# Mutating a nanobody against CutA

The target is the divalent-cation tolerance protein CutA from Pseudomonadota.

Target sequence: MSGLVTLYVTCADHAEAESIARHLVAQHLAACANIWGGITSVYRWQGGIETGREVALLLKTRADLIDEASAAIRARHSYDVPCIVAWPIVGGDGDYCDWVAAETRKG

Starting nanobody: QVQLVETGGGLVQPGGSLRLSCTASGFDSTKYAPTWYRQAPGKQRELVAVIKARTGATNYTDSVRGRFTISRDNTKNMVYLQMNSLKPEDTAVYYCNVERSSSWGQGTQVTVSS

This is the structural model for those sequences.
Amino acid sequence: MSGLVTLYVTCADHAEAESIARHLVAQHLAACANIWGGITSVYRWQGGIETGREVALLLKTRADLIDEASAAIRARHSYDVPCIVAWPIVGGDGDYCDWVAAETRKG
Amino acid sequence: QVQLVETGGGLVQPGGSLRLSCTASGFDSTKYAPTWYRQAPGKQRELVAVIKARTGATNYTDSVRGRFTISRDNTKNMVYLQMNSLKPEDTAVYYCNVERSSSWGQGTQVTVSS
Repeated sequence: MSGLVTLYVTCADHAEAESIARHLVAQHLAACANIWGGITSVYRWQGGIETGREVALLLKTRADLIDEASAAIRARHSYDVPCIVAWPIVGGDGDYCDWVAAETRKG
Repeated sequence: QVQLVETGGGLVQPGGSLRLSCTASGFDSTKYAPTWYRQAPGKQRELVAVIKARTGATNYTDSVRGRFTISRDNTKNMVYLQMNSLKPEDTAVYYCNVERSSSWGQGTQVTVSS
């Protein structure tokens, strides 16, 4: 196992995703971020099932930073309880994984 | 079903203050609170200030941190934005909205000019 994760976050729009991404990278809480526009979300809201448009934000970071990074994301996010989950990176290109570890703060 | 009305905008000199109000209904206020946004001409709408409904915790975009304060009064379904030390770059239409809502109010214009 690489000791790395992708944090998957859903955001209300691209501007929010980019603002959060820039903050996490600037604080060395993530090495980089990818932003995917135009996701369709289906969820329960106010007693009903709703469909909405969101933006996906993927952050590469170390597993030992999950809690600190999640707290930073939540603080800047417009949602009261945003989607913030970690997917383990089971392996990858060695130089890339080393770069992710080098660009993130020690926990 | 979500309804949002922004008031309190106006023309003010640099360094001045304004207090914006958001009257908001159509959602469970124990779970959700409106967030303040702004949109300057030719730019995307950006988040300005957030208040968490459950904890009361607040956060701000970097350009307004220390100058703007978001607060709410659940007994009146009101969310406020106190804007101090206003700068010309704060000129925008200010909106409030609650998460998941695609319904936007007309907004309230804030103009900061000498």

All structures and binding effects here are computed by a prediction model, not measured.

## CDR1 and CDR3 at the target's loops

The first variant carries F27L, D28G and E99P. The binder's F27 grazes target Q46, D28 makes a backbone hydrogen bond to it, and E99 rests on target Y79 and bonds to target D80's backbone. With these mutations, predicted binding goes up, making this the working design.

The pose shifts: L27 and G28 have no steady contacts, and P99 only brushes target A12, S78 and Y79. The gain may come from elsewhere, as binder K31, Y32 and Y37 now meet target W45, Y79 and D13, respectively.

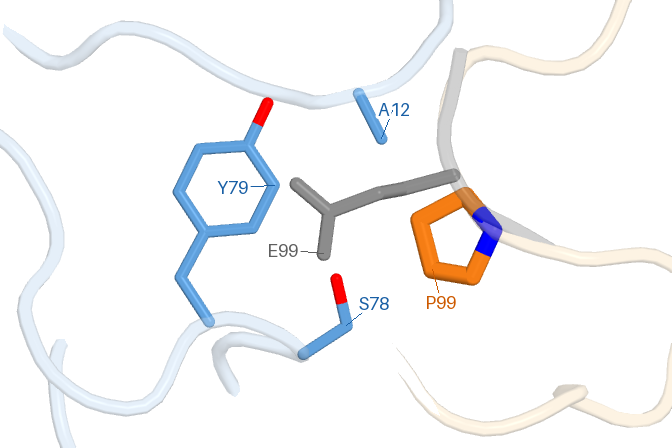
E99P near target A12, S78 and Y79, with the old binder overlaid on the new pose (old side chain gray, new orange, target blue). Dashes in these pictures mark polar contacts in a single prediction; the discussion ignores those that don't recur across predictions.

Next, A33S and A57E change residues without steady contacts, while P99E replaces the lightly touching proline. When they are modeled, the complex is greatly destabilized. No reliable pose emerges, so contacts cannot explain why.

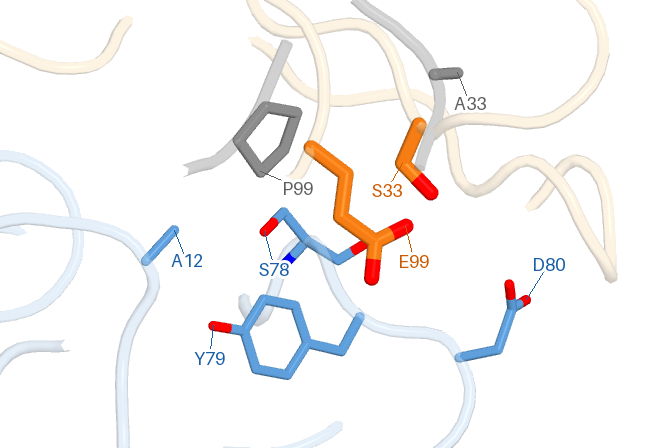
A33S and P99E, overlaid on the earlier pose, near target A12, S78, Y79 and D80.

P99E returns with G28S and P34L, both at positions lacking steady contacts. According to the prediction, this variant binds better than the working design, and replaces it.

The pose shifts again. E99 regains its contacts and adds a backbone hydrogen bond to target W45, while binder G26, S28 and Y32 all hydrogen-bond to target Q46. Serine's small hydroxyl plausibly suits that glutamine's amide. L34 has no steady contact but may help by freeing the backbone from proline.

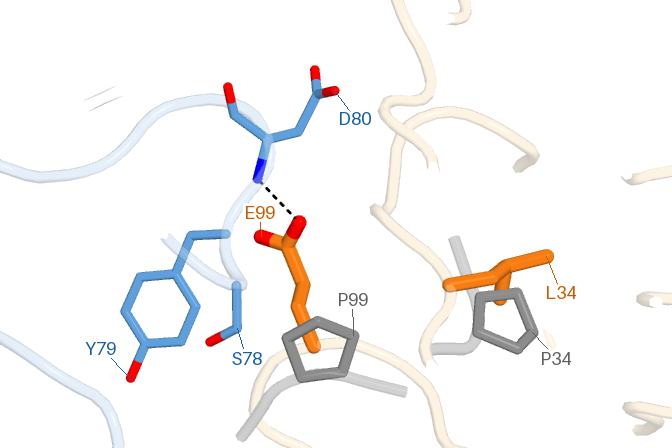
P99E and P34L near target S78, Y79 and D80, with the old binder overlaid on the new pose.

## Around target Y79 and D80

Now take A33R, V50T and E99H. Binder A33 lies against target Y79 and D80, V50 against target S78, and E99 links target W45, Y79 and D80. Relative to the working design, the predicted interaction is far weaker. The model finds no dependable pose; arginine may simply not fit where alanine sat.

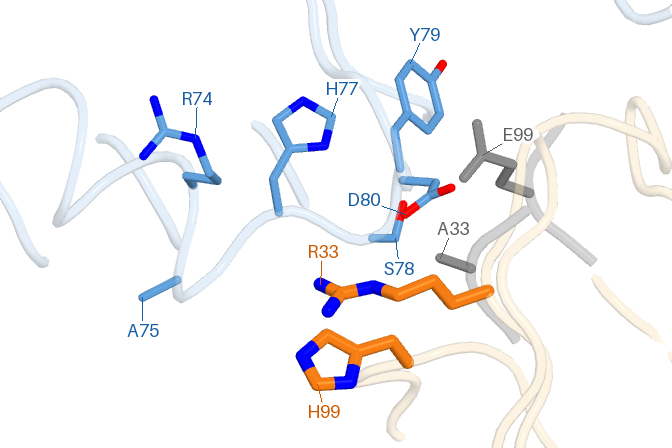
A33R and E99H near target R74, S78, Y79 and D80.

S29T, A53W and E99R alter a light touch on target Q46, a backbone bond to target D80, and that same linking glutamate. Predicted binding drops sharply, with no convincing placement. Tryptophan's bulk and the charge reversal are both plausible causes.

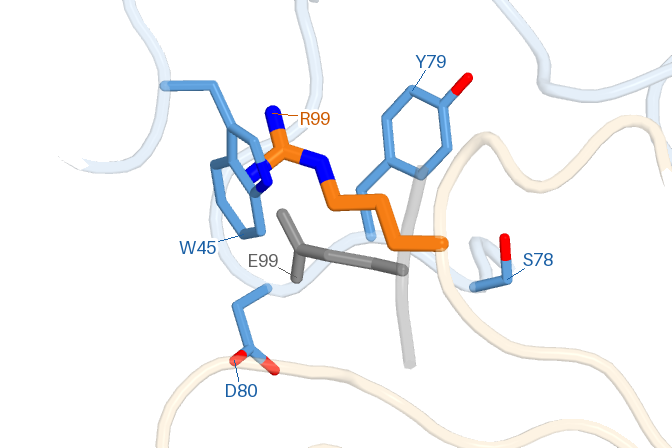
E99R beside target W45, S78, Y79 and D80.

The next variant combines S28T, R54Y and R100V. Binder S28 bonds to target Q46, and R54's backbone to target D80. R100 lies against target Y43, W45 and Y79 and forms a salt bridge with target E54. The modeled complex is heavily destabilized and its pose uncertain. Valine has neither arginine's reach nor its charge, which probably contributes.

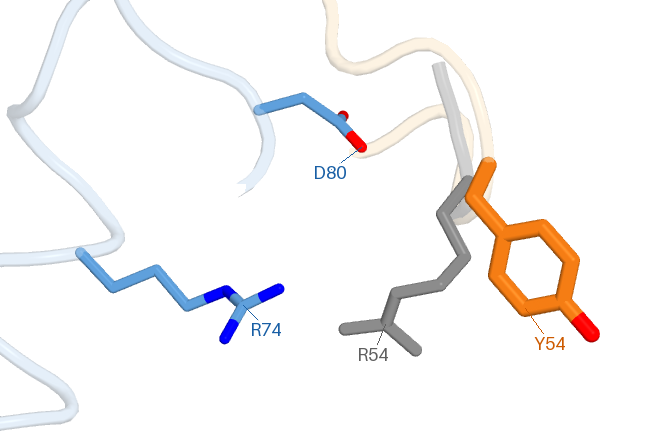
R54Y, overlaid on the earlier pose, near target R74 and D80.

## Target Q46 and the flanking contacts

S28Y, K31A and N59L replace the serine on target Q46, a lysine grazing target D80, and an asparagine bonded to target A75's backbone. This variant is predicted to bind worse than the working design.

Y28 keeps the backbone bond and lies against target Q46 and G47, but the side-chain bond goes, as does binder G26's bond. L59 leans on target R76 instead. The added packing apparently cannot repay the lost hydrogen bonds.

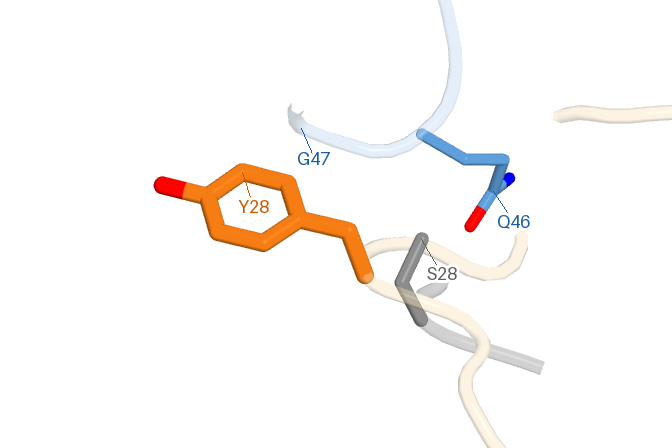
S28Y beside target Q46 and G47.

Consider L27F, S28D and A33S. Binder L27 brushes target Q46, S28 bonds to it, and A33 meets target Y79 and D80. Together, the mutations make the predicted interaction weaker.

S33 bonds to the backbone of target S78 and D80, and binder R54 gains a salt bridge to that aspartate. However, D28 keeps only its backbone bond to target Q46, a loss that may outweigh those gains.

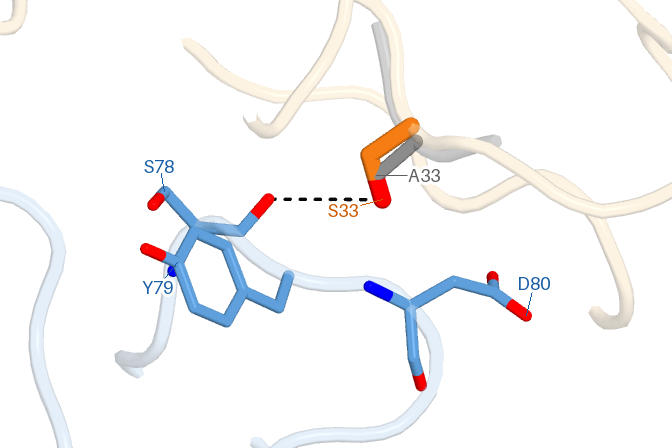
A33S beside target S78, Y79 and D80.

L27F and A33S now come with S29D, at a serine that skims target Q46. Computed binding goes down. The same new bonds form, but D29 has no steady contact, and the unmutated S28 loses its side-chain bond and packing on target Q46. This suggests that neighboring residues help position the serine.

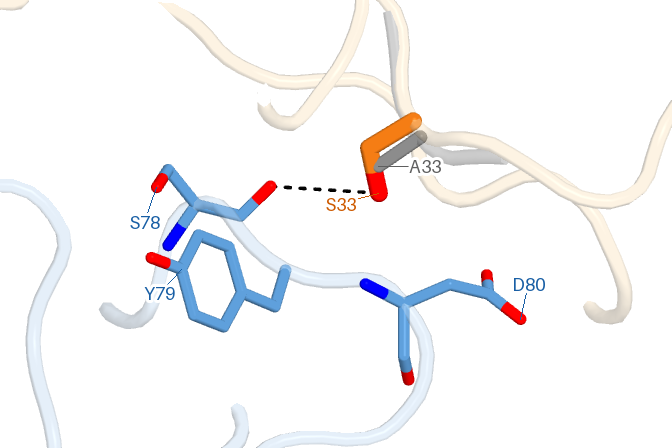
A33S in this variant, with target S78, Y79 and D80.

G26A, L27V and Y32F all surround target Q46: G26 bonds to it, L27 grazes it, and Y32 bonds to its backbone while packing against it and target W45. In the model, the complex is destabilized.

F32 keeps the packing but has no hydroxyl to bond with. V27 now presses on target Q46, while A26 and S28 make no bonds to it. Nonpolar contact seems a poor substitute here.

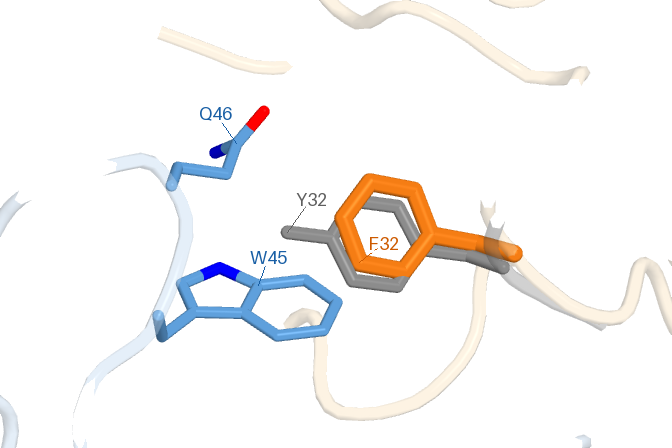
Y32F beside target W45 and Q46.

S28D and S29A change both serines at target Q46, and R54K changes an arginine bonded to target D80 near the like-charged target R74. The prediction has this variant binding worse.

K54 keeps the backbone bond without the close charge pairing, but D28 and A29 have no steady contacts. Loosening CDR1 likely costs more than any relief from repulsion.

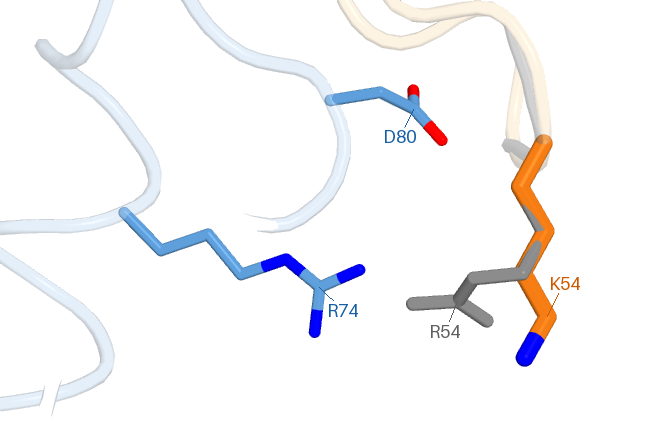
R54K near target R74 and D80.

S28D and A33S, at the contacts with target Q46, Y79 and D80, next join A53G, where the backbone bonds to target D80. Against the working design, the computed interaction is much weaker.

D28 again disengages, although S33 and G53 both bond to target D80. Glycine may loosen CDR2, but the contacts do not explain the size of the drop.

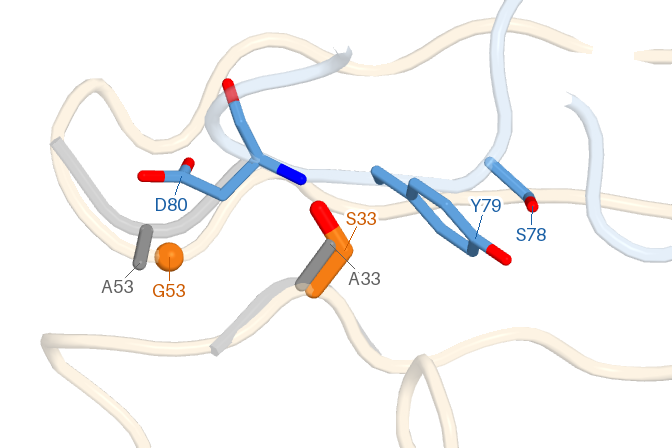
A33S and A53G near target S78, Y79 and D80.

## The aromatic patch and its edges

Y32R, E99K and R100K replace three residues contacting target W45, the last two also touching target Y79. Expected binding falls steeply, and no trustworthy pose remains. Losing a ring and reversing a charge could each hurt, and lysine lacks arginine's flat group for lying against aromatics.

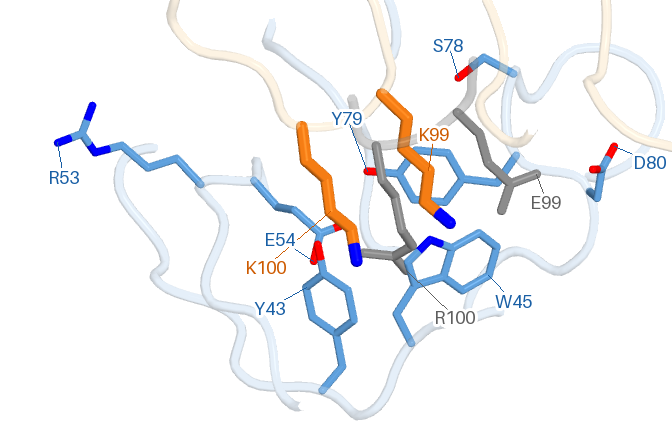
R100K and E99K near target Y43, W45, E54, Y79 and D80.

G26A and S28A alter two partners of target Q46, while R100Y replaces the arginine spanning the target's aromatics and E54. Once modeled, the complex is strongly destabilized, with no clear pose. Tyrosine cannot form the salt bridge, though the CDR1 mutations may share the blame.

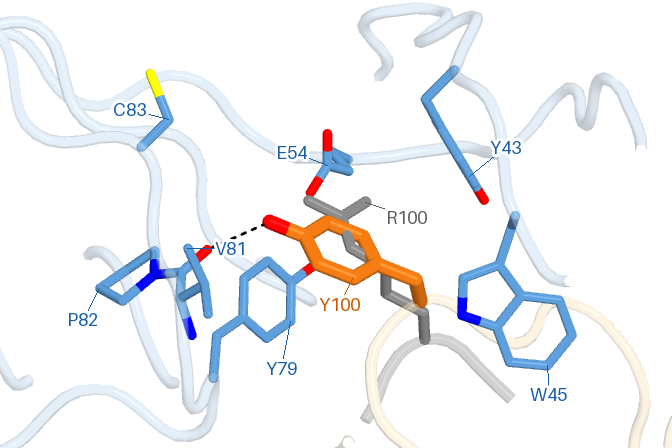
R100Y among target Y43, W45, E54 and Y79.

G26N, S28L and Y32F change all three residues hydrogen-bonded to target Q46. By the prediction, this variant binds far worse. N26 and L28 have no steady contacts, F32 retains only target W45, and binder N59 loses target A75. Dismantling the bonds around the glutamine is the likeliest cause.

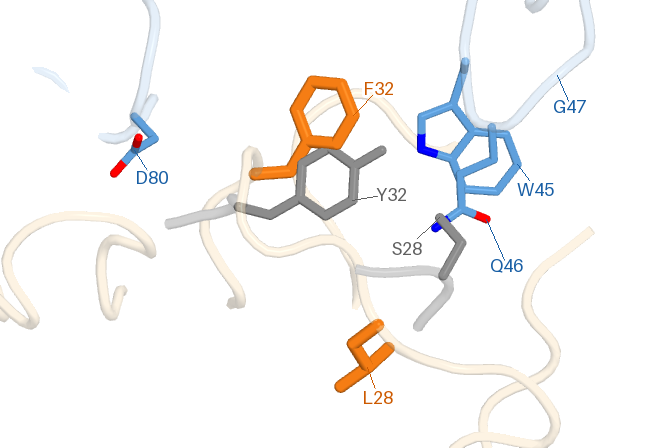
Y32F and S28L near target W45, Q46, G47 and D80.

L27F, L34M and E99Q replace a leucine grazing target Q46, another without steady contacts, and the glutamate linking target W45, Y79 and D80. They make the modeled interaction far weaker.

Q99 holds target Y79 and D80 but loses the bond to target W45. Binder S28 loses its side-chain grip on target Q46, and A33 leaves target Y79. These mild-looking swaps may disturb how both loops sit.

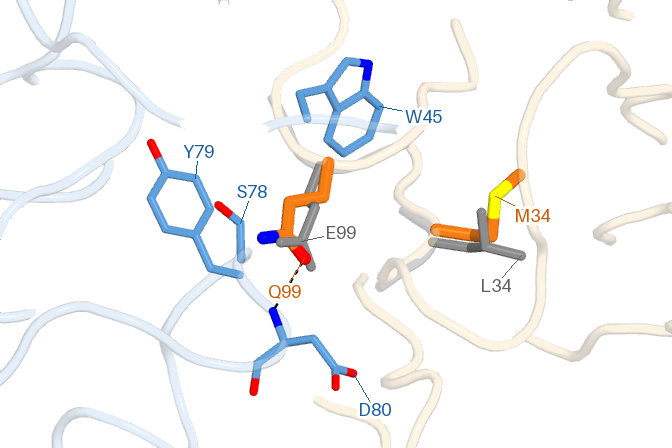
E99Q and L34M near target W45, S78, Y79 and D80.

## The whole interface

The best design is the third variant, which differs from the start by F27L, D28S and P34L. It is predicted to bind far better than the start, with moderate confidence in the interface.

Final sequence: QVQLVETGGGLVQPGGSLRLSCTASGLSSTKYALTWYRQAPGKQRELVAVIKARTGATNYTDSVRGRFTISRDNTKNMVYLQMNSLKPEDTAVYYCNVERSSSWGQGTQVTVSS

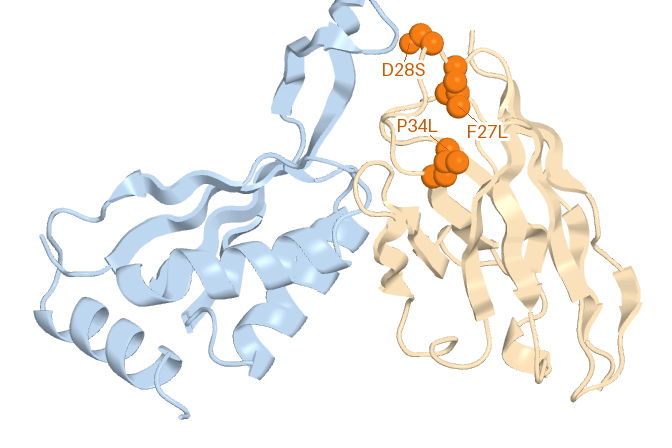
The final complex, with the target pale blue, the binder pale orange and side chains differing from the start as orange spheres.

The predictions favor a binder that holds two target loops at once. At target W45 and Q46, that means glycine at binder position 26, a small hydroxyl at 28 and tyrosine at 32. Along target S78 to D80, it means small alanines at 33 and 53, valine at 50 and glutamate at 99. Binder K52 and N59 add hydrogen bonds to the target backbone, while R100 combines aromatic packing with a salt bridge to target E54.

Because mutations always come in threes, these individual preferences are inferences. The predictions disfavor variants with bulk at binder positions 28, 33 or 53, aspartate at 28 or 29, positive charge at 99, or a replacement for R100. They also favor preserving the hydrogen bonds to target Q46 over trading them for new contacts elsewhere.